# Fitting a helical minibinder to PqqD

The starting design is a 76-residue helical minibinder with no well-defined position on its target, the coenzyme PQQ synthesis protein D (PqqD) of Nocardia. Every structure here is computed, and every verdict on binding rests on a predicted score for the interface, not a measurement.

Target sequence: MTPKQLADISVALQPHAVCRRTTSGLTMLFDRAKGVMYELNESASAIVELLSTDPMPVGQIVDTLCAQFEAPSEEIAADVQVFVDDFLEAGMLKTS

Starting design: GPEPEEIEDEDAFMRELEAAVAEGTEAAYRRLARKYNLSEREMYLYVGFFLAYQAHNRGESPEEVFREYKFVIYSQ

Co-folded model of the target and the binder:
Amino acid sequence: MTPKQLADISVALQPHAVCRRTTSGLTMLFDRAKGVMYELNESASAIVELLSTDPMPVGQIVDTLCAQFEAPSEEIAADVQVFVDDFLEAGMLKTS
Amino acid sequence: GPEPEEIEDEDAFMRELEAAVAEGTEAAYRRLARKYNLSEREMYLYVGFFLAYQAHNRGESPEEVFREYKFVIYSQ
Repeated sequence: MTPKQLADISVALQPHAVCRRTTSGLTMLFDRAKGVMYELNESASAIVELLSTDPMPVGQIVDTLCAQFEAPSEEIAADVQVFVDDFLEAGMLKTS
Repeated sequence: GPEPEEIEDEDAFMRELEAAVAEGTEAAYRRLARKYNLSEREMYLYVGFFLAYQAHNRGESPEEVFREYKFVIYSQ
């Protein structure tokens, strides 16, 4: 597997991750195992919404957000990578 | 730590949690916990989560809920 295949790695929410969209459209994420709650910004909320039904390759998350947000694709990719790295480490995501 | 037990019908559970919070009594919370086999810790965590969720929906600060229910909260 080459380094460029990282975009083909799929991620999913852990089963203990609970998400609820607020009336503002932003999502709250709850870790049932650790009792930790996250207030998500717009991009993080969009990522969690995509993952709420099925696992998704990181590259597809980036491509989908590029269609949704008016930001340079490099900036979106960086934001997605930071989110994925942080929440894999936090135990809220898993690779599949 | 051990993973919590899976709740098979999360939509039904969330509706019943909303009803228990609307009643607002320990008895309602404990009935919910017994039905869904929640530990006392998980019962209070879910109640706190829903109260914080409601505070956000009303445009209120959930900080007091976090303190009372001992949540850790992050903004991302």

Each step makes one or more replacements in the running best, initially the starting design.

## 1. L45F+F49L+V72A

The L45F+F49L+V72A variant is inferior to the starting design by the score. It swaps an aliphatic and an aromatic side chain in helix 3 and trims a valine in helix 4. Neither design is placed reliably on the target, so contacts cannot explain the decline.

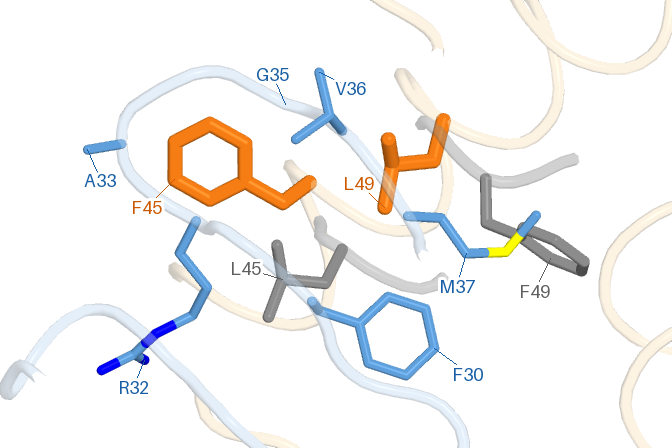
F49L and L45F, with the old binder laid onto the new pose, showing old side chains in gray, new ones in orange and target residues, including Phe30 and Met37, in blue. Each close-up shows one of several predicted models, with close polar atoms joined by dashes; the description keeps to bonds found in a majority of the models.

## 2. F66W+F71L+Y74K

F66W+F71L+Y74K leaves the score essentially level and is not adopted. Three aromatic residues of helix 4 become a larger ring system, an aliphatic chain and a cation, yet the binder's position remains unsettled.

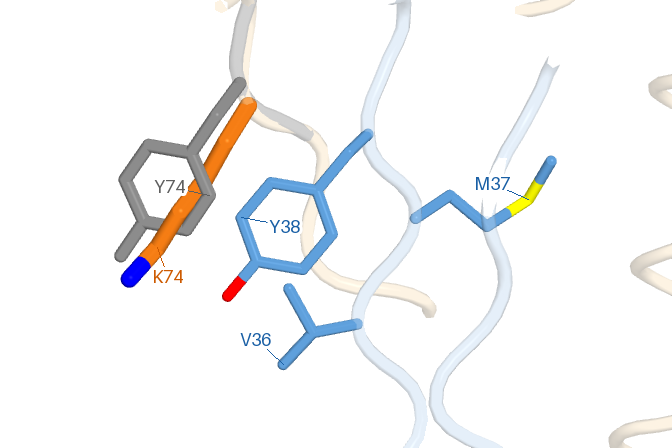
Y74K beside target Val36, Met37 and Tyr38.

## 3. I7R+Y46W+N57Y

By the score, I7R+Y46W+N57Y is inferior. It puts a charge in the N-terminal loop and enlarges two side chains of helix 3. No dependable interface emerges, and no single replacement can be blamed.

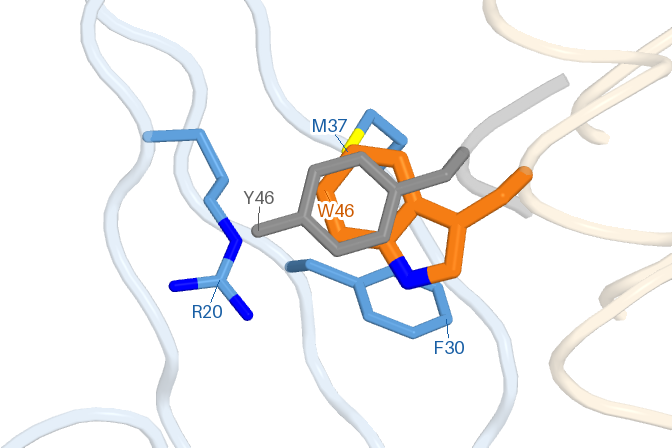
Y46W near target Arg20, Phe30 and Met37, with the old binder laid onto the new pose.

## 4. P4E+F49M+A52P

P4E+F49M+A52P also gives an inferior score. The loop gains an acid, while helix 3 loses a ring and acquires a proline. Proline lacks the amide hydrogen used in helical hydrogen bonds and may distort the helix, although its effect is not isolated and the placement stays uncertain.

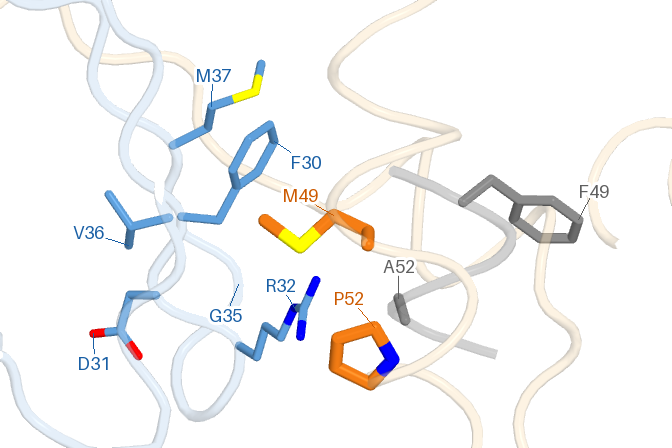
F49M and A52P near target Phe30, Arg32 and Met37, with the old binder laid onto the new pose.

## 5. N57G

The single replacement N57G is inferior by the score. Glycine removes an amide side chain from helix 3 and makes the backbone more flexible. Either could matter, but there are no trustworthy contacts to consult.

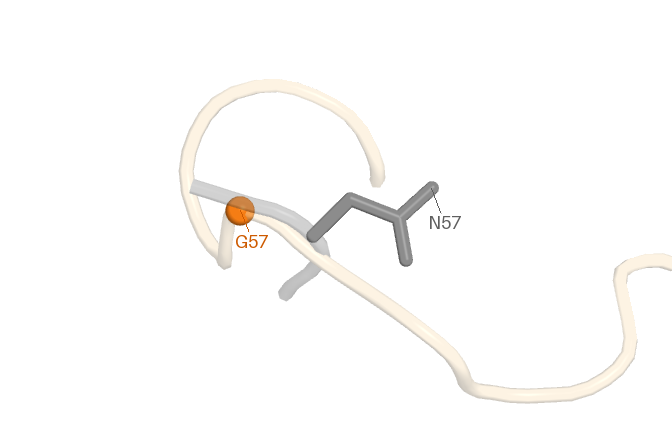
N57G, with the old binder laid onto the new pose and no target residue near enough to draw.

## 6. Y74L

With Y74L, the design scores as inferior to the running best. Leucine keeps this helix 4 position hydrophobic but gives up the ring and hydroxyl. The binding mode remains undefined.

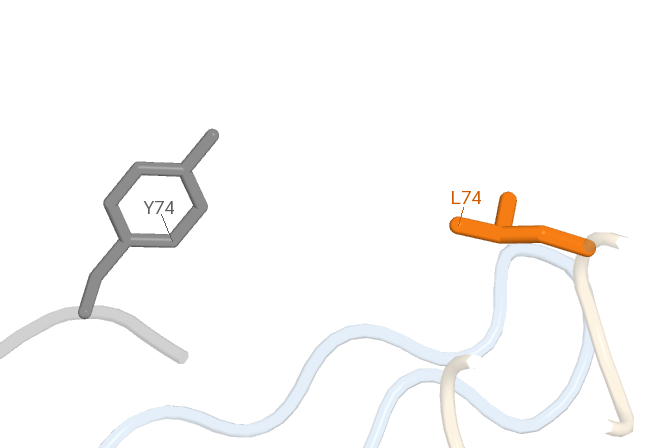
Y74L, with the old binder laid onto the new pose and no target residue within drawing range.

## 7. N57D

N57D proves inferior by the score. Aspartate nearly matches asparagine in shape, so the cost may lie in the added charge or the lost hydrogen-bond donor. The models are too uncertain to identify a partner.

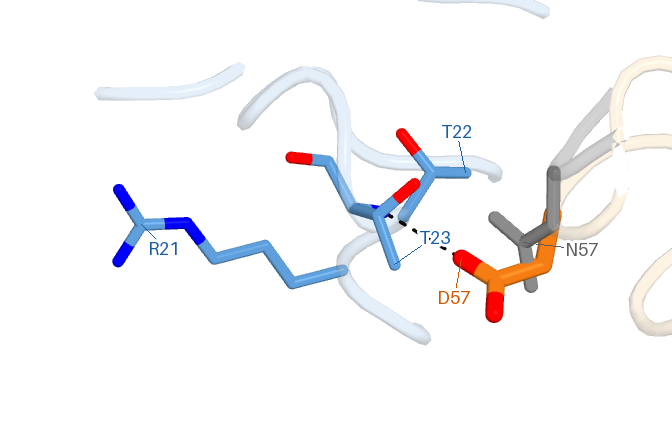
N57D beside target Arg21, Thr22 and Thr23.

## 8. Y74Q

The score rates Y74Q inferior. Glutamine offers hydrogen bonding without an aromatic surface, and the binder still finds no definite position.

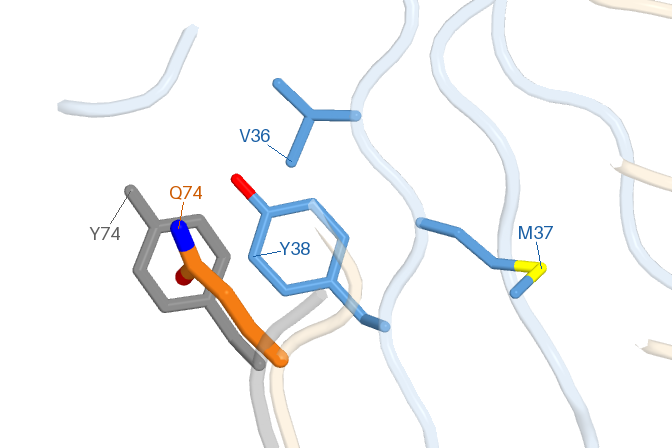
Y74Q beside target Val36, Met37 and Tyr38.

## 9. Y74T

Y74T is likewise inferior by the score, leaving the starting design as the running best. Threonine retains a hydroxyl on a short, branched side chain. The single replacements suggest a preference for tyrosine here, though no reliable contacts support this, and lysine was tolerated alongside other changes in step 2.

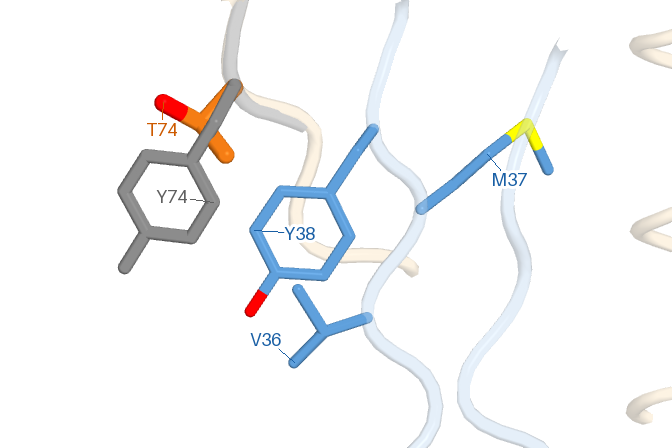
Y74T beside target Val36, Met37 and Tyr38.

## 10. Y53W

Y53W is far superior by the score and becomes the running best. Whereas Tyr53 had no assignable partners, Trp53 in helix 3 lies against target Arg20 and Met28 and hydrogen-bonds to the backbone of target Arg21. The indole plausibly anchors the binder by offering a broad face to the arginine and methionine side chains and an NH to the strand backbone.

The wider interface is now defined. Binder Phe49 sits among target Val18, Arg20, Met28, Phe30 and Met37, while the binder's C-terminal segment makes backbone hydrogen bonds with the target.

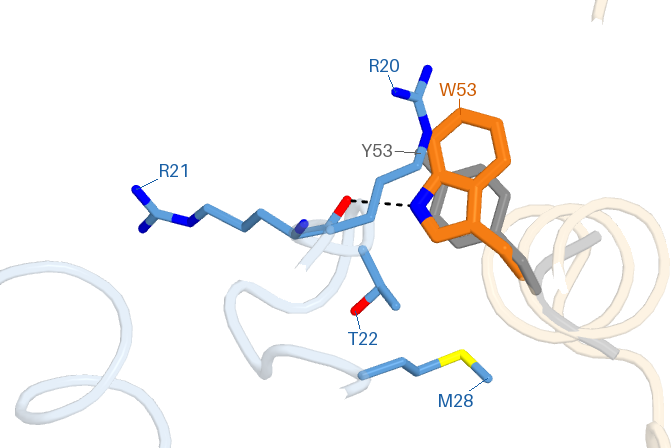
Y53W among target Arg20, Arg21, Thr22 and Met28.

## 11. I7V+F49L+Y74H

Against the new running best, I7V+F49L+Y74H is far inferior by the score. Before the change, binder Ile7 rests on target Arg32 and binder Phe49 fills its largely hydrophobic site. Binder Tyr74 lies against target Val36 and Tyr38, its backbone hydrogen-bonded to those of target Met37 and Glu39. Afterward, the binder has no secure placement. All three side chains shrink, so lost packing is a likely cause, but their shares cannot be separated.

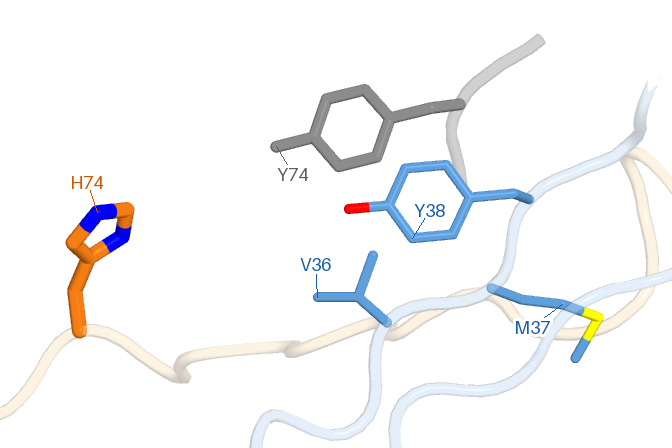
Y74H near target Val36, Met37 and Tyr38, with the variant laid onto the earlier pose.

## 12. P62D

P62D yields a greatly inferior score. Pro62, in helix 4, only grazes target Glu39, yet the defined binding mode disappears with aspartate. Repulsion between the two carboxylates is one possible reason, and loss of proline's backbone constraint is another.

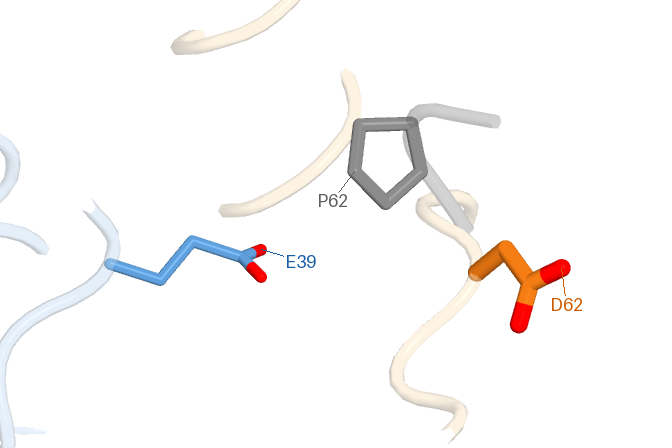
P62D near target Glu39, with the variant laid onto the earlier pose.

## 13. E10D

By the score, E10D is far inferior. Glu10 in helix 1 has no persistent partner on the target, but shortening it by one methylene leaves the complex uncertain. The contacts do not explain this; aspartate's lower helix propensity may contribute.

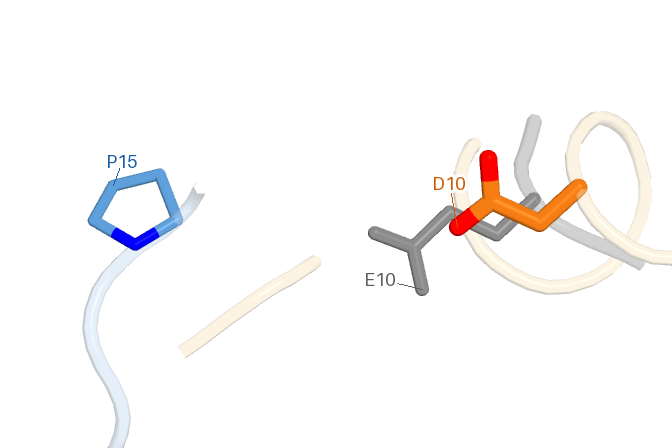
E10D near target Pro15.

## 14. E3L+E10R+Q76L

E3L+E10R+Q76L is also far inferior by the score, so the Y53W design remains the running best. In that design, binder Glu3 brushes target His16, while the terminal Gln76 rests on target Phe87 and makes backbone hydrogen bonds with target Glu39 and Asn41. The variant cannot be placed reliably. Removing two acids, adding a base and making the terminal side chain hydrophobic could each contribute.

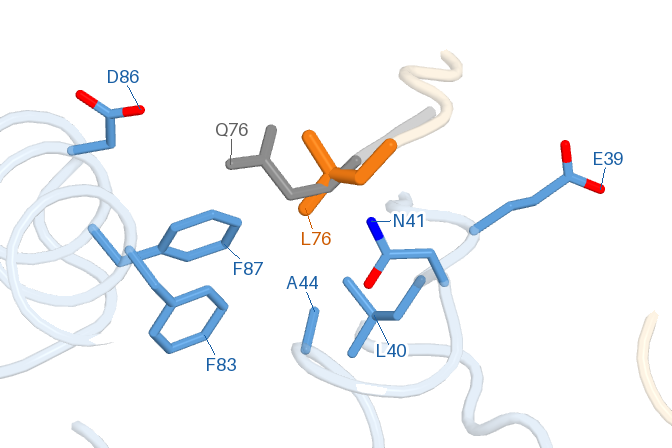
Q76L among target residues including Glu39, Asn41 and Phe87.

## 15. L45G+E63A+F66Q

L45G+E63A+F66Q is superior by the score, and all three replacements are carried forward. In helix 3, Leu45 packed against target Phe30, whereas Gly45 only skims target Phe30 and Met37. In helix 4, Gln66 gives up the packing of Phe66 against target Met37 and Glu39, and position 63 has no lasting contact before or after.

Elsewhere, binder Phe49 gains target Leu29 and loses Val18, and binder His56 reaches target Glu39. Binder Asn57 trades a backbone hydrogen bond with target Thr23 for a side-chain one. Since the replaced positions lose packing overall, the benefit may come from this resettling of helix 3.

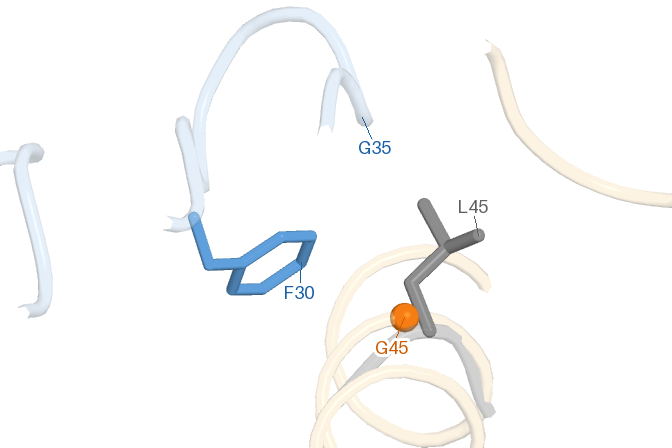
L45G beside target Phe30 and Gly35.

## 16. F50S+Y69F+F71R

F50S+Y69F+F71R comes out far superior by the score and is kept. In helix 4, Tyr69 touched target Gly35 and Met37; Phe69 retains both and adds target Phe30 and Val36. Losing the hydroxyl may let the ring settle into this nonpolar patch. Arg71 relinquishes the contacts of Phe71 with target Met37 and Glu39, while Ser50 in helix 3, like Phe50, scarcely reaches target Arg20.

Binder Glu18 now forms a salt bridge with target Arg20, and binder Tyr46 hydrogen-bonds to target Arg32. In exchange, binder His56 loses a hydrogen bond to target Ser24 and its packing on Glu39, and binder Asn57 leaves target Thr22. The smaller Ser50 may make room for the salt bridge, but the gain belongs to the three replacements together.

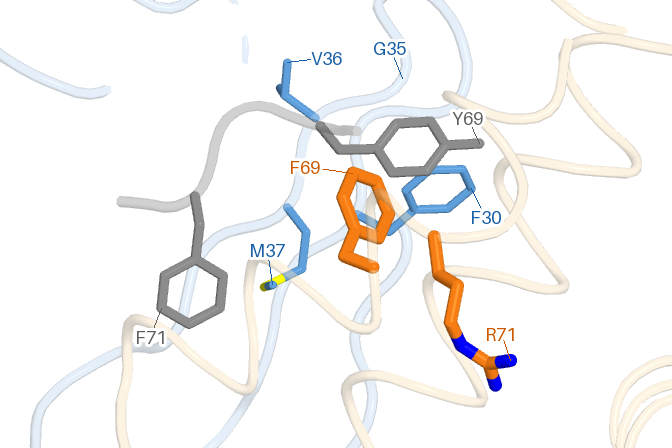
Y69F and F71R with target Phe30, Gly35, Val36 and Met37, the old binder laid onto the new pose.

## The final design

The best design overall carries L45G+F50S+Y53W+E63A+F66Q+Y69F+F71R. It is far superior to the start by the score, and its interface is predicted with confidence.

Final sequence: GPEPEEIEDEDAFMRELEAAVAEGTEAAYRRLARKYNLSEREMYGYVGFSLAWQAHNRGESPAEVQREFKRVIYSQ

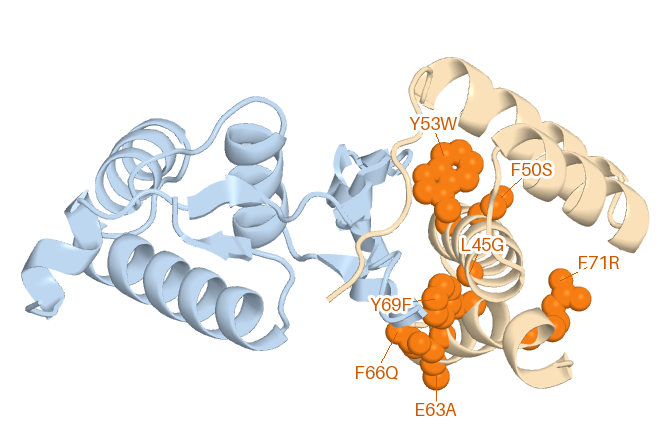
The final complex, with the target pale blue, the binder pale orange and side chains that differ from the start as orange spheres.

## What PqqD asks of a binder

The predictions favor aromatic side chains laid across the target's strands. The clearest case is tryptophan at binder position 53, covering target Arg20, Thr22 and Met28 and hydrogen-bonding to the Arg21 backbone. Binder Phe49 and Phe69 share the hydrophobic patch at target Phe30 and Met37, while binder Tyr46 spans target Val18, Phe30 and Arg32.

Around this core, the models favor complementary polar groups. Binder Glu18 and Glu42 pair with target Arg20 and Arg32, respectively. Binder Asn57 hydrogen-bonds to target Thr23, binder His56 to target Glu39 and, in the final model, binder Gln66 to the backbone of target Met37. Bulky hydrophobic residues at binder positions 45, 50, 66 and 71 appear dispensable in the combinations kept.

The predictions disfavor aspartate at binder positions 10, 57 and 62, glycine at 57, and every tested combination that removes the Phe49 ring. They also disfavor replacing binder Tyr74 with leucine, glutamine or threonine, although that evidence comes from the unsettled starting design and Tyr74 is not among the final contacts.